# Antibody Fv design against a Lachnospiraceae DUF6809 family protein

Target sequence: MKKASKKKSILKGIIDFGMYNTLEERLRNSPEYKKSRKRVGKALKKLDDLGLSEEQMDVIDDVLTVCNENAAIYGRKAYIQGFKDAIAMILEVAE

Starting Fv, numbered sequentially along each chain: VH: EVQLVQSGAEVKKPGSSVKVSCKASGYTFDSYYIHWVRQAPGQGLEWIGYILMSTGNTKYAQKFQGRVTLTSDKSTSTAYMELSSLRSEDTAVYYCARLRQRGGALHVWGQGTTVTVSS VL: DIQMTQSPSSLSASVGDRVTITCRASEHIYDLLSWYQQKPGKVPKLLIYNADDLLEGVPSRFSGSGSGTDFTLTISSLQPEDVATYYCQHYYNNLMTFGQGTRLEIK

Here is the predicted structure of the unmutated complex.
Amino acid sequence: MKKASKKKSILKGIIDFGMYNTLEERLRNSPEYKKSRKRVGKALKKLDDLGLSEEQMDVIDDVLTVCNENAAIYGRKAYIQGFKDAIAMILEVAE
Amino acid sequence: EVQLVQSGAEVKKPGSSVKVSCKASGYTFDSYYIHWVRQAPGQGLEWIGYILMSTGNTKYAQKFQGRVTLTSDKSTSTAYMELSSLRSEDTAVYYCARLRQRGGALHVWGQGTTVTVSS
Amino acid sequence: DIQMTQSPSSLSASVGDRVTITCRASEHIYDLLSWYQQKPGKVPKLLIYNADDLLEGVPSRFSGSGSGTDFTLTISSLQPEDVATYYCQHYYNNLMTFGQGTRLEIK
């Protein structure tokens, strides 16, 4: 058990920095993302206006949590794939 | 009807550890975050970290990295916070709270657990 | 990390006054800001989420405004039961940050 590796992958470090720092900064300045955030807010207001019970809203909150976790997995995998594709293209051209 | 009930007050000596429990009731699903927040006497709210009950995934505030461990027991719907190497400045009320995904806010709070660290 | 700075740190006002508390984020946070009320000896209570969305059951004299970096909590007509410390809170990218708090008292 105590033999679990503490090594950090250089690739994991680059991905984490890119996703949590660089991407976040670009999203803050993205008109497209701002518009999407406004649409999310409008949808949430419509949901609140339905007057659903607290129990019903808790189920909806659970669904949102699962969807957000799924999207986070997709985003991380897409970022990794984009990085791998870029490296593969560079190596192919260098031949 | 959703409630978070925390374990009772603790008095600890410097250098020891404390483990606070937070039991959720009224939930029928396990895809929710439990956040931990503390408040020293006369001070503001300080975020410690979170755990996602369904996966056990955690994130800690940098200040607590290395001293805090968040765990969960899905079968009992209970989250745990363990803080080690206690110091007098860790004297605080420790809260658990459920994240409201709609808004990224803490709607349901536990009653708080007072942890006193004194020699 | 994003810093949340509240102003003022404390405030005294009379019943019936319009009270304004501000919160400034060190970076752009869209509308991802919540407001909490904590009465002495009580647990914090969520008032407002998404900058301006009032939680069900919160008195309509409370309102929120702002986006980006500058946010405001307003109490349109202060009541005796509004004596509390108020906190703003930001949550984005799995990080949560609270402002330092604003203590509100009655003159």

All structures and outcomes here are computed predictions, and none has been tested experimentally.

## Round 1: VH F29S, VH R98P, VL D31Q, VL D53Y

For these substitutions together, predicted binding is lower. In the parent, VH F29 rests against target D62, VH R98 forms salt bridges with target D58 and D62, VL D31 grazes target R37, and VL D53 pairs with target K45. The variant cannot be placed reliably, so the cause is unresolved.

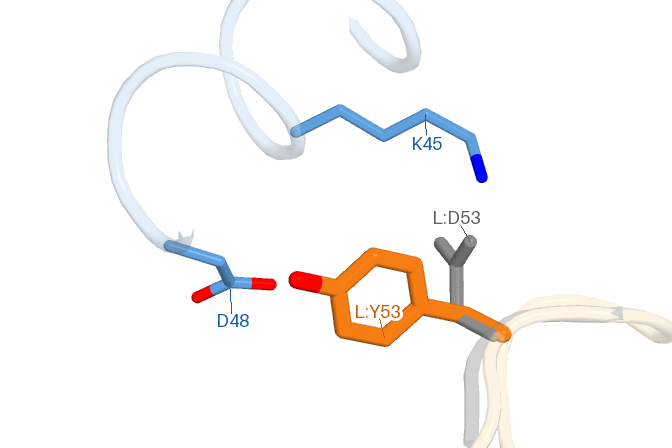
VL D53Y near target K45 and D48, overlaid on the parent's pose, with the old side chain gray, the new one orange and target residues blue. Throughout, dashed lines are the polar contacts of just the one model drawn; the text goes by what most predictions agree on, which may be fewer bonds.

## Round 2: VL D53N

Relative to the parent, VL D53N improves predicted binding. This CDR-L2 residue trades its salt bridge with target K45 for simple packing, while VH Y27 and S31 gain contacts with target D58 and D62. Shedding negative charge may suit this acid-rich surface, though the local contacts do not explain the gain. The variant becomes the parent.

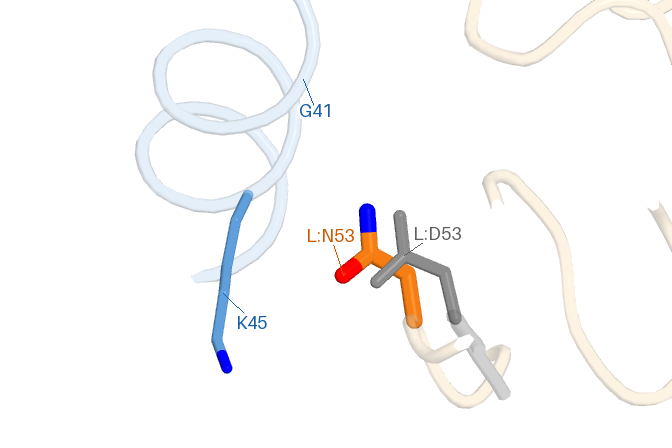
VL D53N with target G41 and K45.

## Round 3: VH G103Y, VH H107K

As far as predicted binding goes, this CDR-H3 pair is detrimental. VH K107 adds a salt bridge to target E54, while VH Y103 only brushes target D48. VH R100 leaves target D48 for E54 and D58, suggesting a loop rearrangement that may outweigh the new bridge.

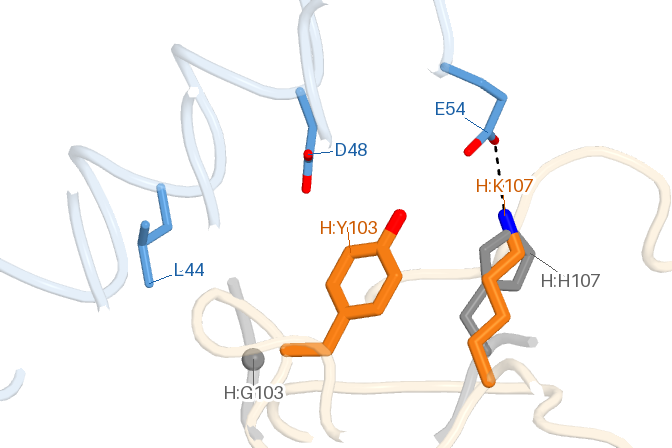
VH H107K and G103Y with target L44, D48 and E54.

## Round 4: VH R102M

In the VH R102M variant, the modelled interaction is greatly weakened. Methionine keeps the packing against target L44, L47 and M57 and the backbone hydrogen bond to target D61, but cannot form arginine's salt bridge with D61. The site appears to want a positive tip as well as a long aliphatic stem.

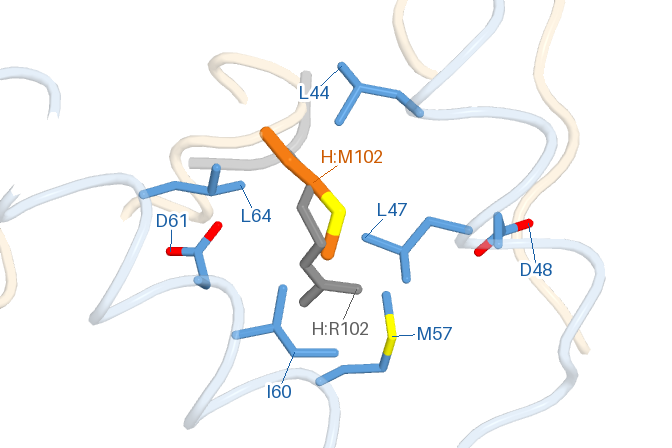
VH R102M with target L44, L47, M57 and D61.

## Round 5: VL Y49K, VL Y92R

If both substitutions are applied, predicted binding goes down sharply. In the parent, framework residue VL Y49 hydrogen-bonds to target D48, and VL Y92 to target E24 and Y33. Positive charges might seem suited to those acids, but no dependable pose emerges. Losing either ring could be responsible.

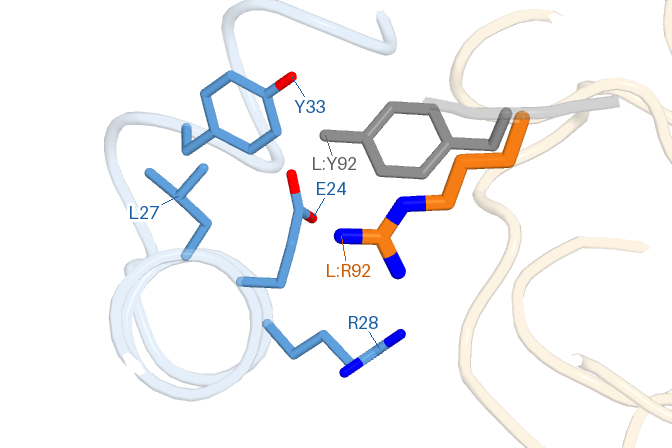
VL Y92R overlaid on the parent's pose, near target E24, L27, R28 and Y33.

## Round 6: VH L99Y, VH R102M

The computed verdict on this pair is reduced binding. VH M102 again lacks the salt bridge to target D61, and here loses the backbone hydrogen bond too. VH Y99, like the leucine, only skims D61, so the contacts do not explain why the drop is smaller than with VH R102M alone.

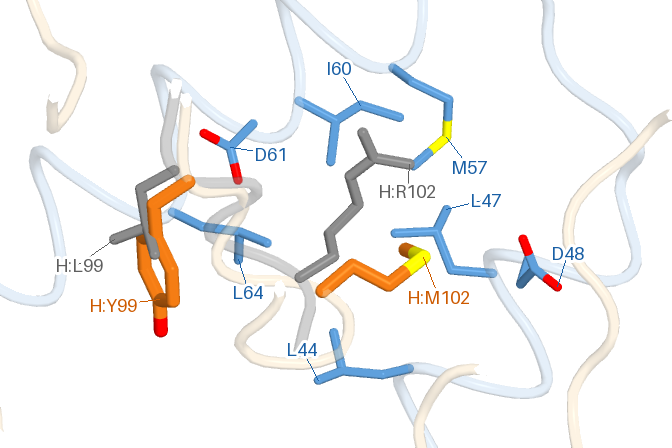
VH R102M and L99Y with target L44, L47, D48, M57 and D61.

## Round 7: VH G103Y

For VH G103Y alone, predicted binding is lower. Glycine's faint contact with target L44 becomes an equally faint one with target D48. As in round 3, VH R100 switches from target D48 to E54 and D58, and VH Q101 stops packing against target D61. In this parent, the ring seems to disturb the loop while offering little itself.

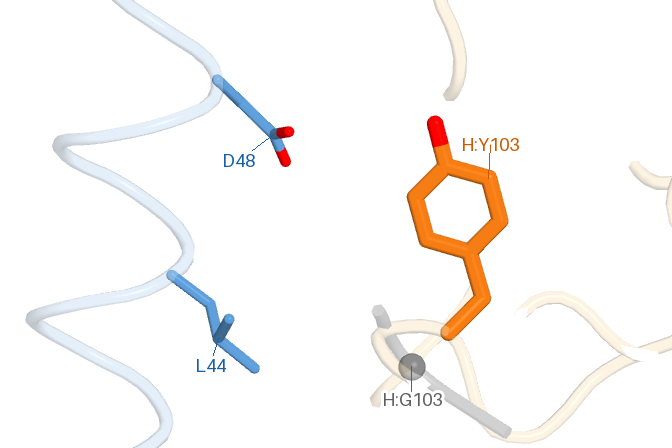
VH G103Y with target L44 and D48.

## Round 8: VH N57T, VH R98E, VH R100I, VL L32F

Relative to the parent, this combination greatly reduces predicted binding. It removes the arginines that pair with target D48, D58 and D62, and alters VL L32 against target R37 and VH N57 near target E69. Lost charge complementarity is plausible, but without a trustworthy pose the effects cannot be separated.

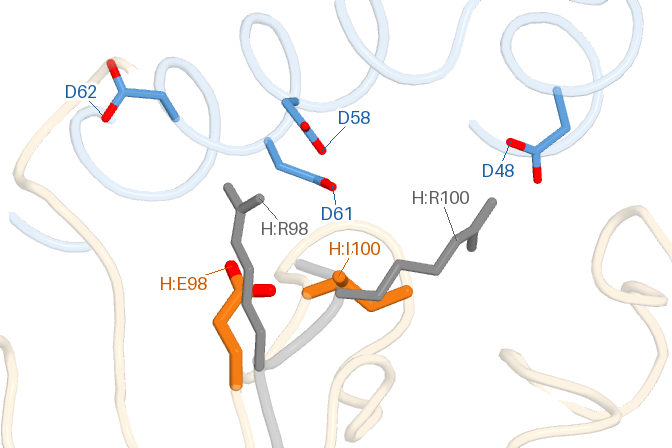
VH R100I and R98E with target D48, D58, D61 and D62.

## Round 9: VH R100E, VH G103Y, VL Y30F, VL Y92W

As far as predicted binding goes, this set is beneficial. The larger ring of VL W92 extends packing from target E24 to L27, R28 and Y33, keeping the hydrogen bond to Y33. VL F30 preserves tyrosine's packing, and VL I2, H28 and H90 newly engage target R28.

The VH changes look less helpful: Y103 remains marginal, and E100 gives up the bridge to target D48 and lies near the like charges of target D58 and D61. The gain may come from VL, but no substitution can be credited individually. All four enter the parent.

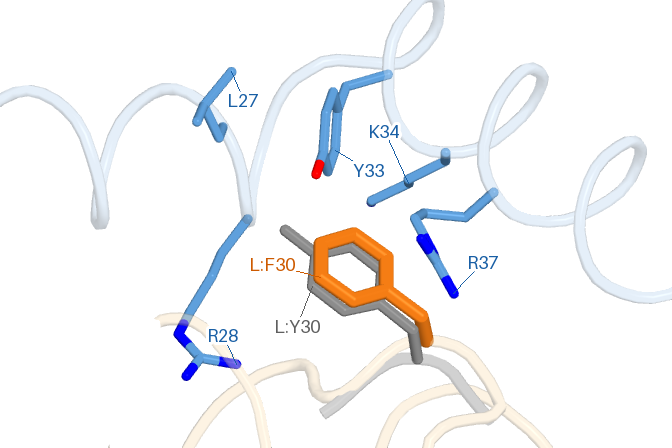
VL Y30F with target L27, R28, Y33, K34 and R37.

## Round 10: VL D31Y, VL W92R

In this variant, the modelled interaction is much weaker. VL Y31 gains packing against target K38. VL R92 forms a salt bridge with target E24, but abandons tryptophan's broad packing and sits close to positively charged target R28. Together with round 5, this suggests that the patch prefers a ring to a charge, although neither round isolates arginine.

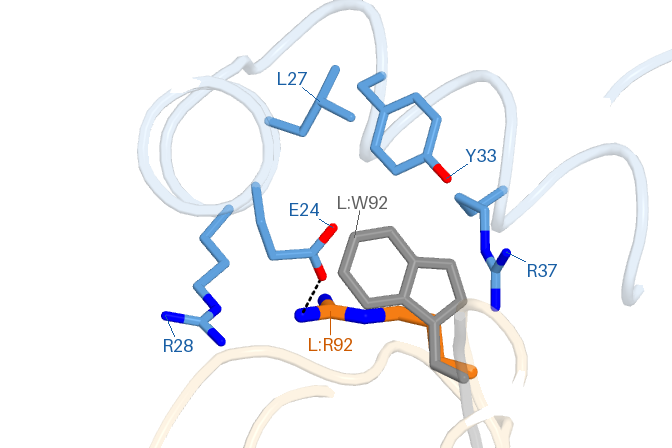
VL W92R with target E24, L27, R28, Y33 and R37.

## Round 11: VH F29S, VH H107K

If this pair is applied, predicted binding goes up. In CDR-H1, VH S29 replaces packing against target V59 and D62 with a hydrogen bond to D62, which VH Y27 now also hydrogen-bonds. VH K107 forms a salt bridge with target E54, where histidine had no stable contact. Both suit an acidic surface, though their shares are unknown. Both are carried forward, despite appearing earlier in unfavorable combinations.

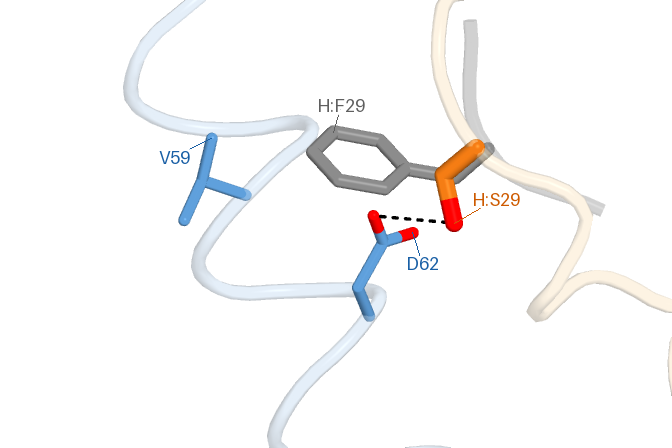
VH F29S with target V59 and D62.

## Round 12: VH D30T, VH R102L, VH Y103L, VL W92F

The computed verdict on this set is greatly reduced binding. VH L102 packs widely, against target L44, L47, I60 and L64, but loses the salt bridge to target D61. VL F92 loses contact with target L27 and the hydrogen bond to target Y33. VH T30 and L103 make no lasting contact. The result fits round 4, where packing does not appear to replace charge, but the other substitutions may contribute.

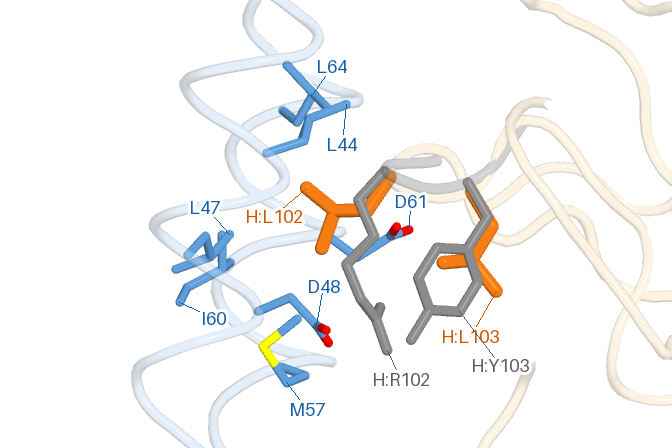
VH R102L and Y103L with target L44, L47, I60, D61 and L64.

## Round 13: VH R98K

For VH R98K, predicted binding is about steady. Lysine loses the salt bridge to target D58 and only grazes target D61. That bridge seems dispensable here, though keeping the positive charge may still matter. The parent retains arginine.

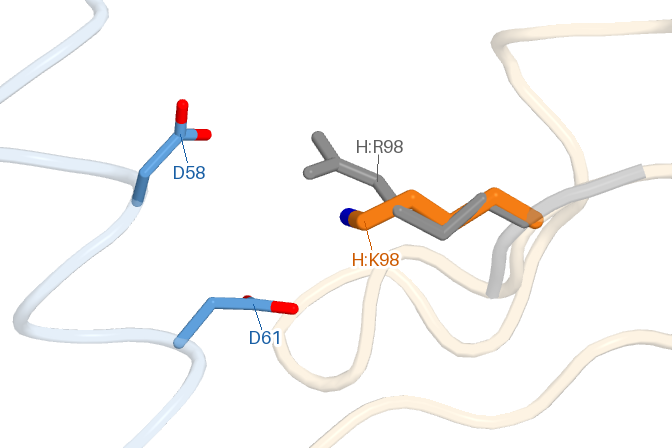
VH R98K with target D58 and D61.

## Round 14: VL Y49F

VL Y49F does essentially nothing to predicted binding. The hydrogen bond to target D48 gives way to ring packing against the same residue, suggesting that the hydroxyl is optional. The parent keeps tyrosine.

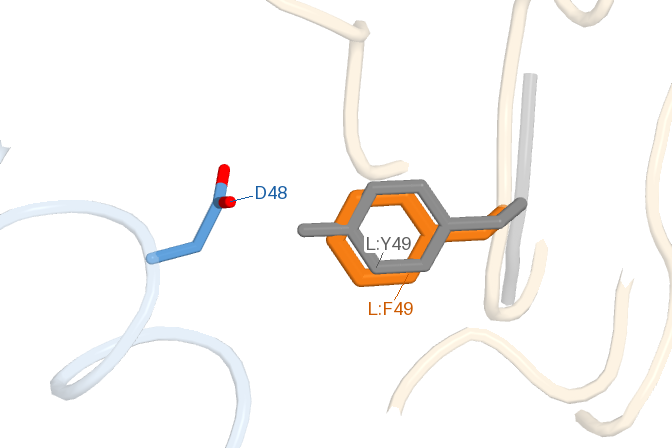
VL Y49F with target D48.

## Round 15: VH R102S

As far as predicted binding goes, VH R102S is detrimental. Serine hydrogen-bonds to target D61, but loses the salt bridge and the packing against target M57. VH Y27 also loses its hydrogen bonds to target D58 and D62. A short polar group apparently cannot match arginine's reach and charge.

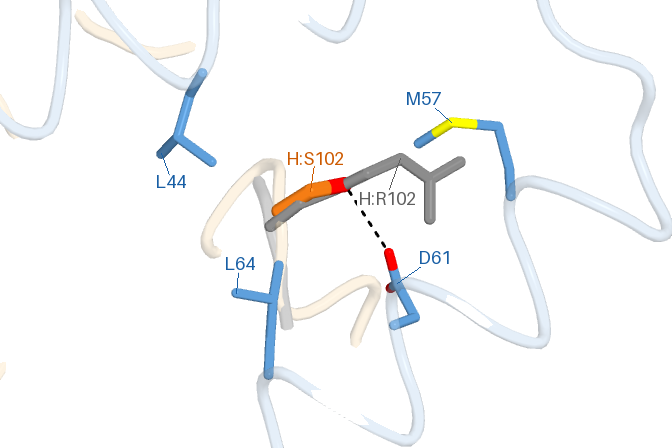
VH R102S with target L44, M57, D61 and L64.

## The resulting design

The best design comes from round 11 and carries VH F29S, R100E, G103Y and H107K with VL Y30F, D53N and Y92W. It is predicted to bind far better than the starting Fv, with moderate confidence in the modelled interface.

Final Fv: VH: EVQLVQSGAEVKKPGSSVKVSCKASGYTSDSYYIHWVRQAPGQGLEWIGYILMSTGNTKYAQKFQGRVTLTSDKSTSTAYMELSSLRSEDTAVYYCARLEQRYGALKVWGQGTTVTVSS VL: DIQMTQSPSSLSASVGDRVTITCRASEHIFDLLSWYQQKPGKVPKLLIYNADNLLEGVPSRFSGSGSGTDFTLTISSLQPEDVATYYCQHYWNNLMTFGQGTRLEIK

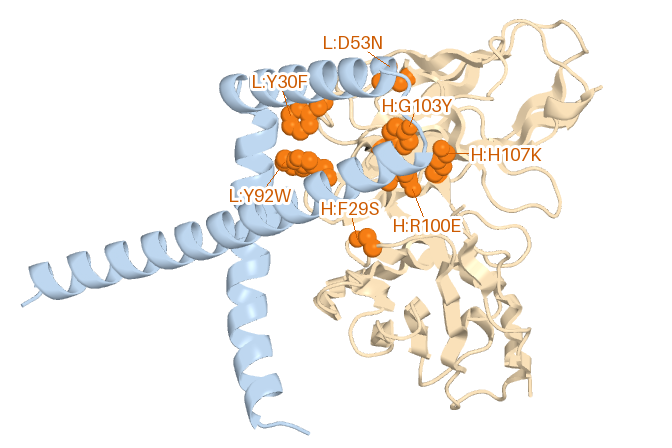
The final complex, with the target pale blue, the binder pale orange and side chains that differ from the start as orange spheres.

## What the predictions favor

Along the acidic helical face at target E54, D58, D61 and D62, the predictions favor positive charges and hydrogen-bond donors. The clearest requirement is VH R102, which packs against target M57 while pairing with D61. VH Q101 holds target D61, L64 and T65, and VH Y33 and L52 cover target E69, though these binder positions are untested. VH S29 and K107 are favored as a pair, and VH 98 accepts arginine or lysine.

Around target E24, L27, R28 and Y33, the predictions favor aromatic packing, supplied by VL W92 and F30. VL 49 accepts tyrosine or phenylalanine, and VL 53 does better with asparagine than aspartate.

Avoid neutral replacements for VH R102 and, more tentatively, arginine at VL 92. Treat VH E100 and Y103 as unproven: the former faces like charges, and the latter lowers predicted binding when tried alone.